The starting design is an 83-residue minibinder against GspL, a type II secretion system protein from Gammaproteobacteria. A loop near its N-terminus pairs with a target strand, its first helix lays aromatic side chains across a largely hydrophobic surface, and its second helix brings acidic residues up to target arginines.

Target: MSSILEIFFPLCAADPIHWQRRTPDVEHGIWSDVANEQLQQWLQTDAIRLYIPGEWISVWQVELPDVARKQIPTILPALLEEELNQDIDELHFAPLKIDQQLATVAVIHQQHMRNIAQWLQANGITRATVAPD

Starting binder: QDERFRRGRPIMIVPQEGRSPVLQFWLTYAANEFALSERQLEIVEEVADEVAEEADDDDAYDALYDRLRERLREELGVELPPR

In the loop, M12 makes a backbone hydrogen bond with target V130. Helix 1 presents F25, W26 and Y29 to the area around target P73 and P95, while E38 and D49 of helix 2 form salt bridges with target R49 and R127, respectively. All structures and binding outcomes here are computed, and none has been measured. Each mutant is compared with the parent, meaning the best design so far.

It seems that E46→L, placed in the starting design, is inconsequential for predicted binding. The helix 2 glutamate only grazes target R127, and leucine finds no lasting partner, so there is apparently little at stake here. The parent stays.

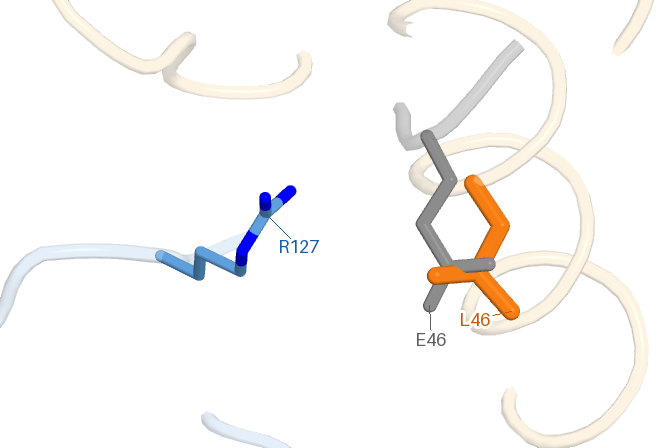
E46→L beside target R127, with the old side chain gray, the new one orange and target residues blue. Here and below, any dashes link polar atoms that lie close in one sampled model; some don't hold up in repeat predictions, and the text doesn't count them.

The M12→L mutant, modelled with the target, is seemingly a stronger binder. Leucine keeps methionine's backbone bond and its contacts with target I108, M113 and V130, and also reaches target A94. A branched, less flexible side chain may fit this hydrophobic pocket more snugly. This becomes the parent.

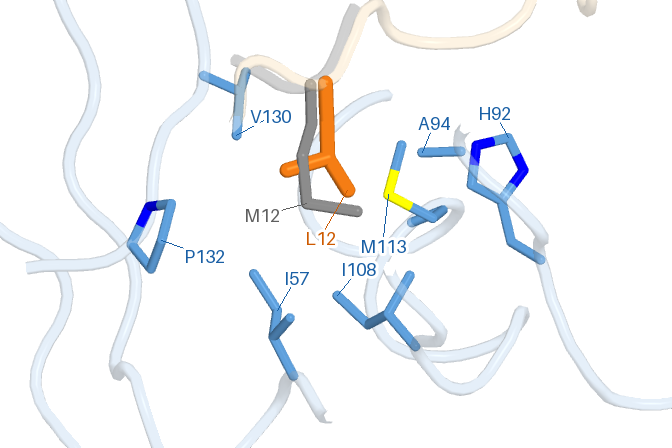
M12→L among target A94, I108, M113 and V130.

The mutant with L12→V, V22→F and E38→Q is predicted to bind less strongly than the parent. The shorter valine loses packing against target I108 and V130, residue 22 moves from target P73 to K70, and neutral glutamine gives up the salt bridge to target R49. The binder also shifts, and any of these mutations could be responsible.

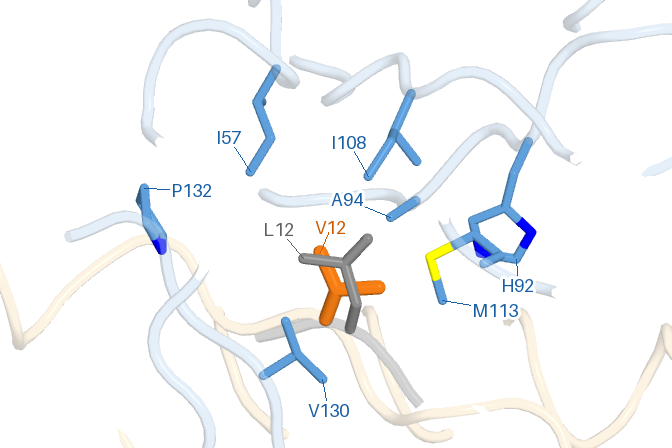
L12→V among target A94, I108, M113 and V130.

The binder bearing R7→K, L12→M and R39→F performs like the parent in the predictions. Methionine loses target I108, while two previously idle positions find partners: K7 meets target D133, and F39 lies against target S2, S3, I4 and A47. These gains may offset the return to methionine. L12 stays.

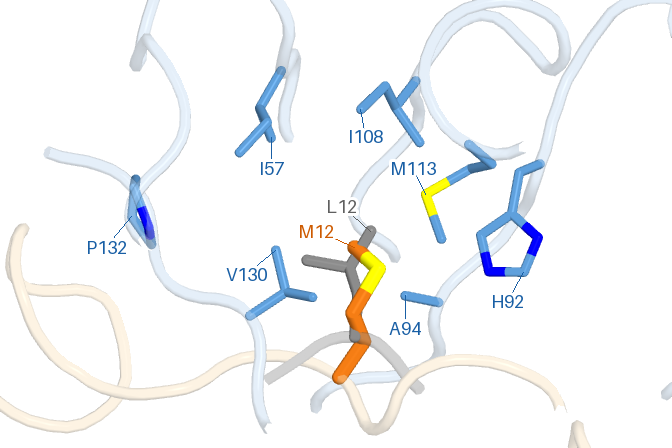
L12→M with target A94, I108, M113 and V130.

So here's the deal with E38→A, R39→Y and R83→L: the mutant is expected to bind worse. Y39 gains a hydrogen bond to the backbone of target S2, and L83 removes a positive charge near target R69, both reasonable on paper. But alanine cannot bridge to target R49, and N32 loses its bond to the backbone of target P95, which may outweigh the gains.

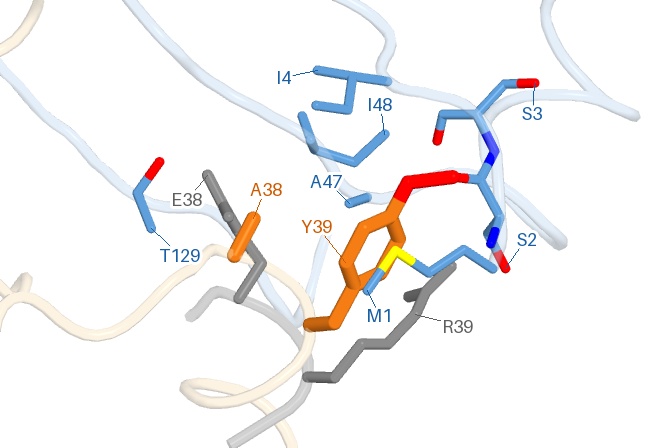
R39→Y and E38→A near target M1, S2, A47 and T129.

With R4→H, F5→Y and R9→Y, computed affinity holds steady. H4 newly touches target T104, Y5 bonds to the backbone of target G54, and residue 9 trades hydrogen bonds with target Y51 and P132 for contact with target L96. Helix 1 loses some contacts meanwhile, so this looks like an even exchange.

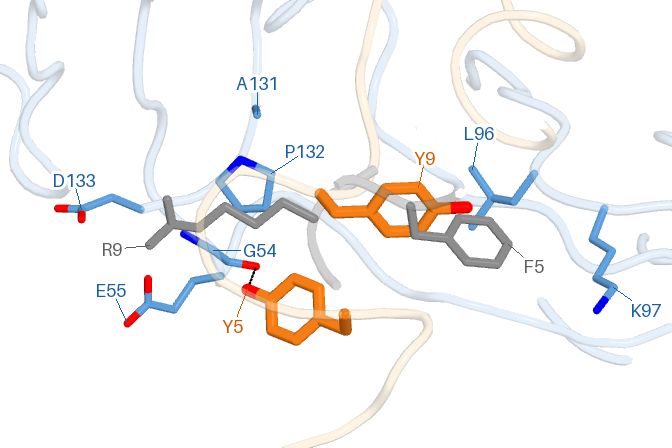
R9→Y and F5→Y near target G54, L96 and P132.

Placed in the parent, R6→N and V14→F seem unfavorable to predicted binding. N6 merely brushes target P132, and phenylalanine contacts target A117 just as valine does. The binder shifts, separating L12 from target I108 and P15 from target H92, perhaps because the ring is too bulky for the loop to stay seated.

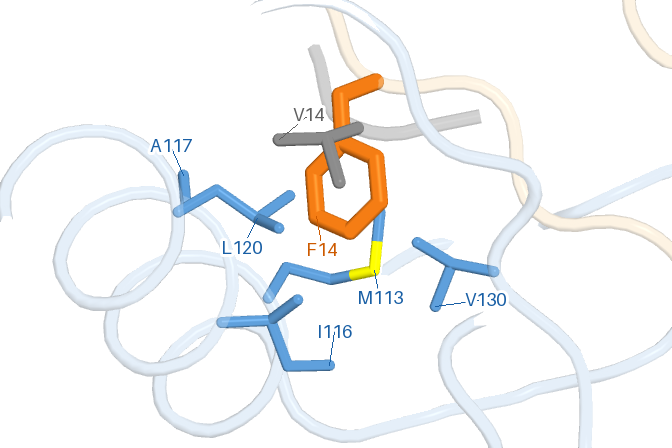
V14→F beside target I116, A117 and L120.

Modelled in the complex, the F25→K mutant looks like a far weaker binder. Phenylalanine nestles among target I72, P73, L76, P95 and I98, whereas lysine only skims target P73 and T74. The binder moves and even its loop loses contacts. This mutation comes alone, so it is good evidence that the patch needs a hydrophobic anchor; burying a charge there would be costly.

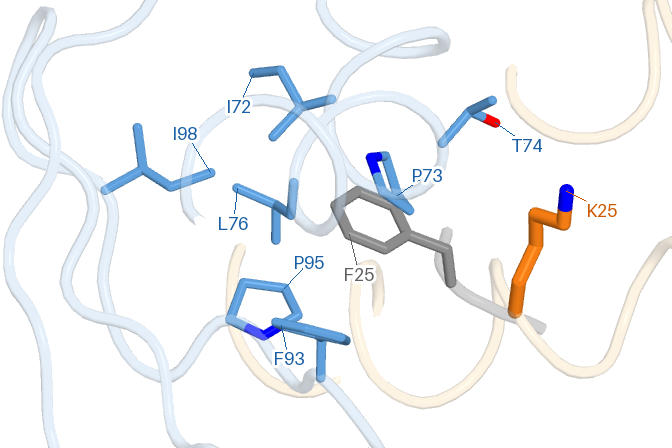
F25→K among target I72, P73, L76, P95 and I98.

It seems from the modelling that the mutant with P10→V and V44→L binds more strongly than the parent. Valine touches target L96 and P132 as proline does, and residue 44 stays off the interface, so local contacts don't explain the gain. The binder does resettle, with E33 forming a backbone hydrogen bond to target L96. Both mutations carry forward.

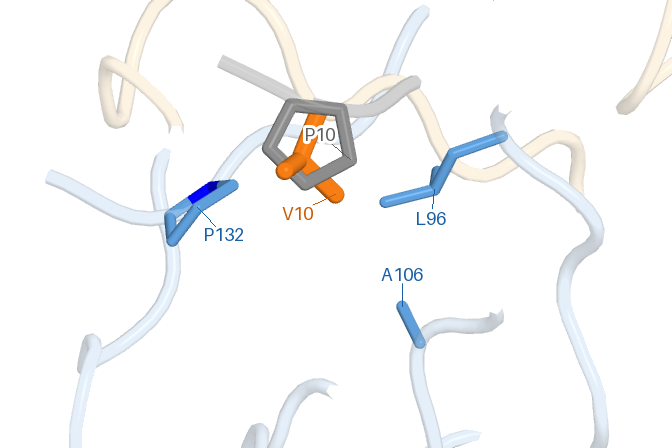
P10→V with target L96, A106 and P132.

The binder carrying R7→K and E42→R is predicted to match this parent. Residue 7 goes from a glancing to a steady contact with target D133, while residue 42 gives up a hydrogen bond to target S2 and only brushes target R127. These changes may be minor or may cancel, and neither is kept.

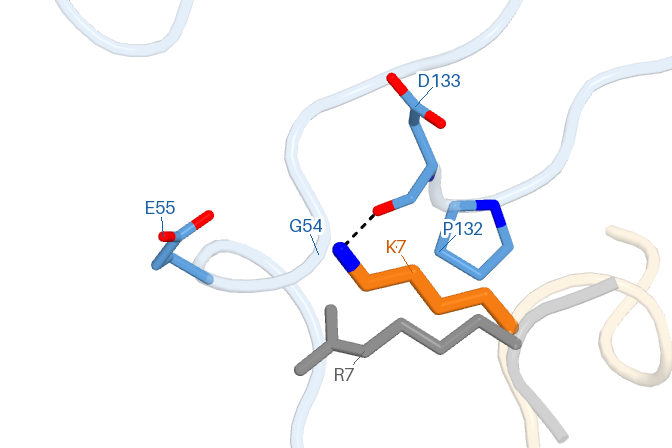
R7→K near target G54, P132 and D133.

Here's the deal with V14→L plus Y29→L: predicted binding is about the same. Residue 14 keeps target A117 and exchanges target L120 for M113 and I116. L29 retains tyrosine's contacts with target P95, K97 and I98 and adds target L96, suggesting that an aliphatic side chain can stand in for the ring. The parent is unchanged.

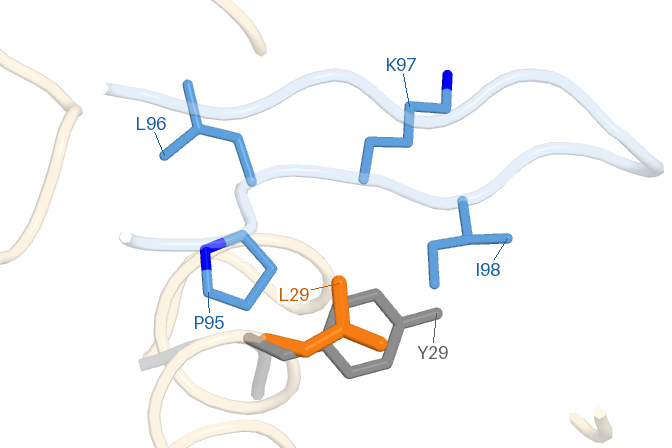
Y29→L against target P95, L96, K97 and I98.

When the binder takes L12→A, E33→D and E38→Q, its computed affinity falls. Alanine keeps the backbone bond to target V130 but cannot reach target I108. The shorter D33 loses both the salt bridge to target K97 and the backbone bond to target L96, and Q38 holds target R49 by a hydrogen bond in place of a salt bridge. With several sites weakened, the blame can't be assigned.

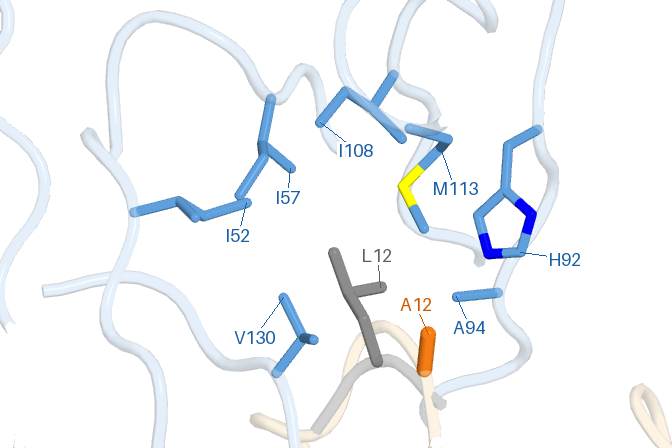
L12→A among target I108, M113 and V130.

Together, F25→L, W26→Y and N32→F appear highly unfavorable to predicted binding. In the parent, F25 and W26 cover the target helix around I72 and P73, and N32 rests on target L96. The mutant cannot be placed reliably, so there are no new contacts to interpret. Disturbing the aromatic pair is a plausible cause, though added bulk at 32 could matter too.

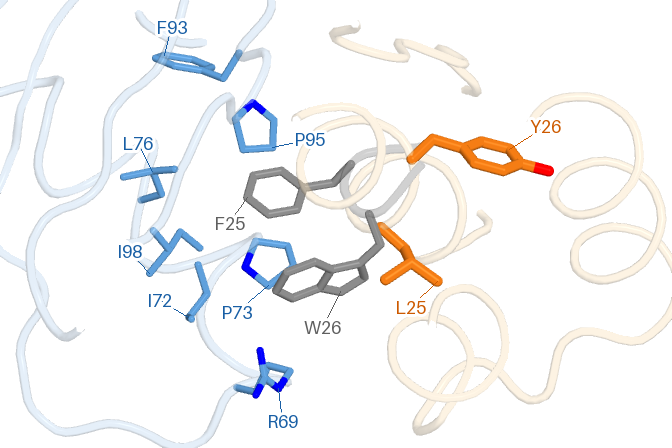
W26→Y and F25→L, overlaid on the parent's pose, near target R69, I72, P73 and L76.

The mutant with R4→I, Q24→N and E45→L is, as modelled, seemingly a stronger binder. Residue 4 still has no stable contact, and N24 just approaches target H92. L45 keeps glutamate's contact with target R127 and adds target A128, perhaps using the arginine's nonpolar stem. Elsewhere, V14 gains target I116 and E33 bonds to the backbone of target I98. No mutation can be credited alone, and all three enter the parent.

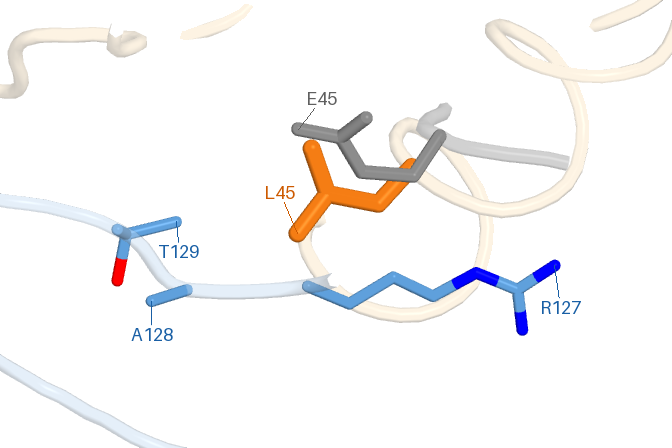
E45→L beside target R127, A128 and T129.

The mutant with V14→L, T28→F and L41→E is expected to bind far less strongly than the parent. Residue 14 leaves target I116, A117 and L120 for M113, while F28 touches target A94 and P95 just as threonine does. Residue 41 trades packing against target T129 for a salt bridge to target R49. That evidently fails to compensate as P15 loses target H92 and E33 loses its backbone bond to target L96.

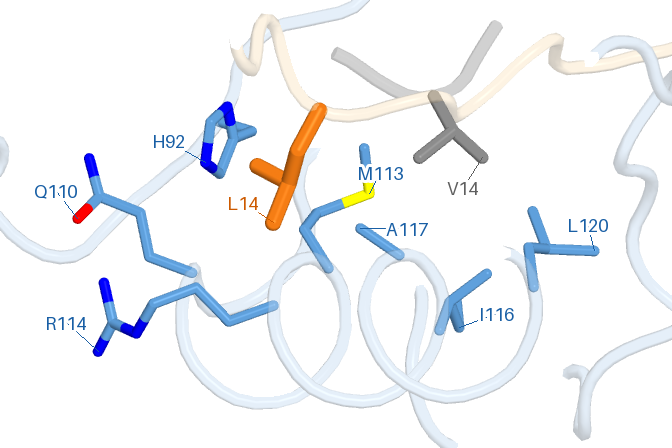
V14→L with target M113, I116, A117 and L120.

The binder bearing E38→H, E42→Q and L45→S performs like the parent computationally, and is not kept. H38 touches target A47 but lacks the bridge to target R49, Q42 lets go of target S2 and A47, and S45 leaves target R127 and A128. The contacts don't explain such tolerance, which cautions against pinning earlier outcomes on E38 or L45 alone.

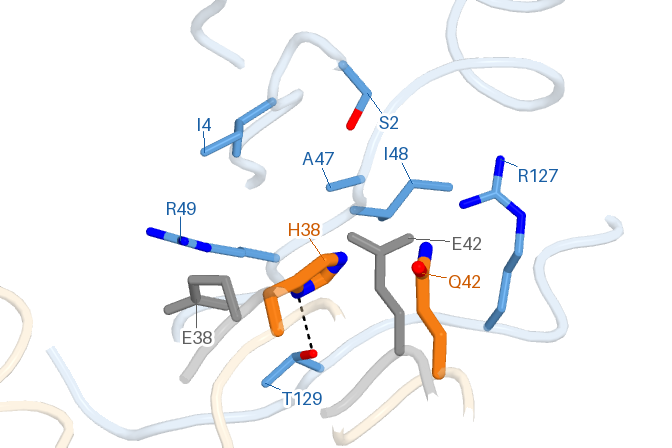
E38→H and E42→Q near target S2, I4, A47 and R49.

As for L12→A with E42→K and E46→K, the prediction is that it binds worse. Alanine retains the backbone bond but loses packing against target M113 and V130, and the binder shifts. Neither lysine keeps its glutamate's contacts, with target S2 and A47 or with target R127. An underfilled pocket and repulsion from the target's arginines are both plausible causes.

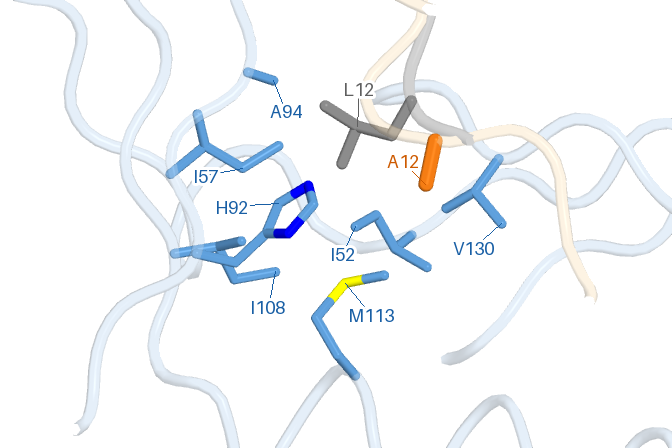
L12→A with target A94, I108, M113 and V130.

With V14→L and Y29→Q, modelled affinity falls. L14 again exchanges target L120 for M113. Q29 keeps target P95 and I98 but loses target K97, whose salt bridge with E33 also goes. Since V14→L was tolerated alongside Y29→L, the polar glutamine is the likelier cause, although that comparison involves an earlier parent.

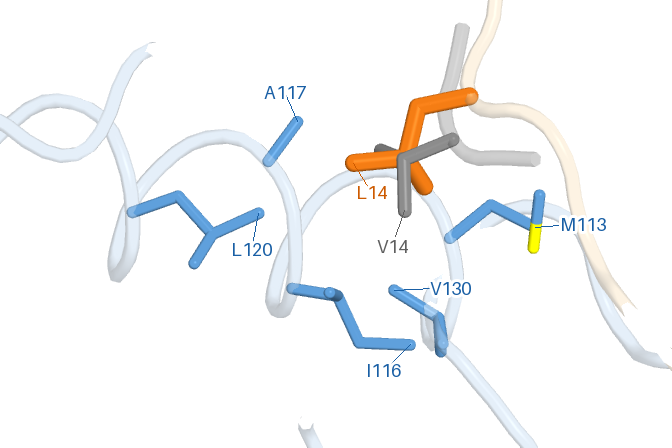
V14→L beside target M113, I116, A117 and L120.

The best design overall carries R4→I, P10→V, M12→L, Q24→N, V44→L and E45→L. It is predicted to bind far better than the start, with a confidently modelled interface.

Final binder: QDEIFRRGRVILIVPQEGRSPVLNFWLTYAANEFALSERQLEILLEVADEVAEEADDDDAYDALYDRLRERLREELGVELPPR

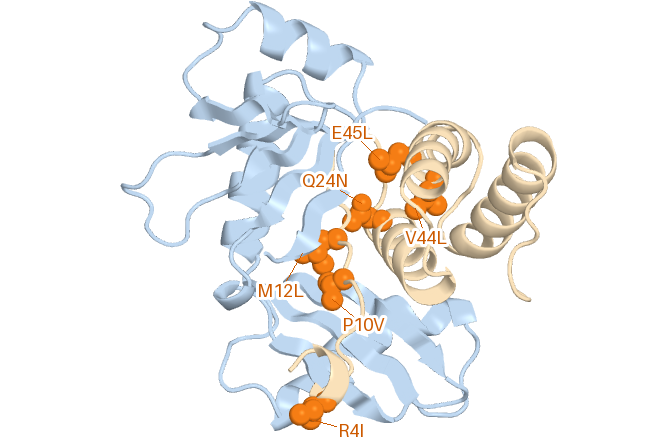
The final complex, with the target pale blue, the binder pale orange and side chains that differ from the start as orange spheres.

For this target, the predictions favor hydrophobic anchors supported by backbone hydrogen bonds. Keep F25 against target I72, P73, L76 and P95, with W26 beside it. Use leucine at 12, where the loop pairs with target V130, and a modest aliphatic residue such as valine at 14. Position 29 appears to need a nonpolar surface, from tyrosine or leucine, and glutamate at 33 suits the target strand from L96 to I98. Helix 2 is more forgiving: its acids complement target R49 and R127, but the E38 salt bridge seems dispensable.

The clearest thing to avoid is lysine at 25. On the weaker evidence of combined mutations, the predictions also disfavor small residues at 12, phenylalanine at 14, glutamine at 29 and lysines at both 42 and 46. Extra contacts at the edges, or a new salt bridge, are unlikely to pay if the loop or helix 1 loses its hold.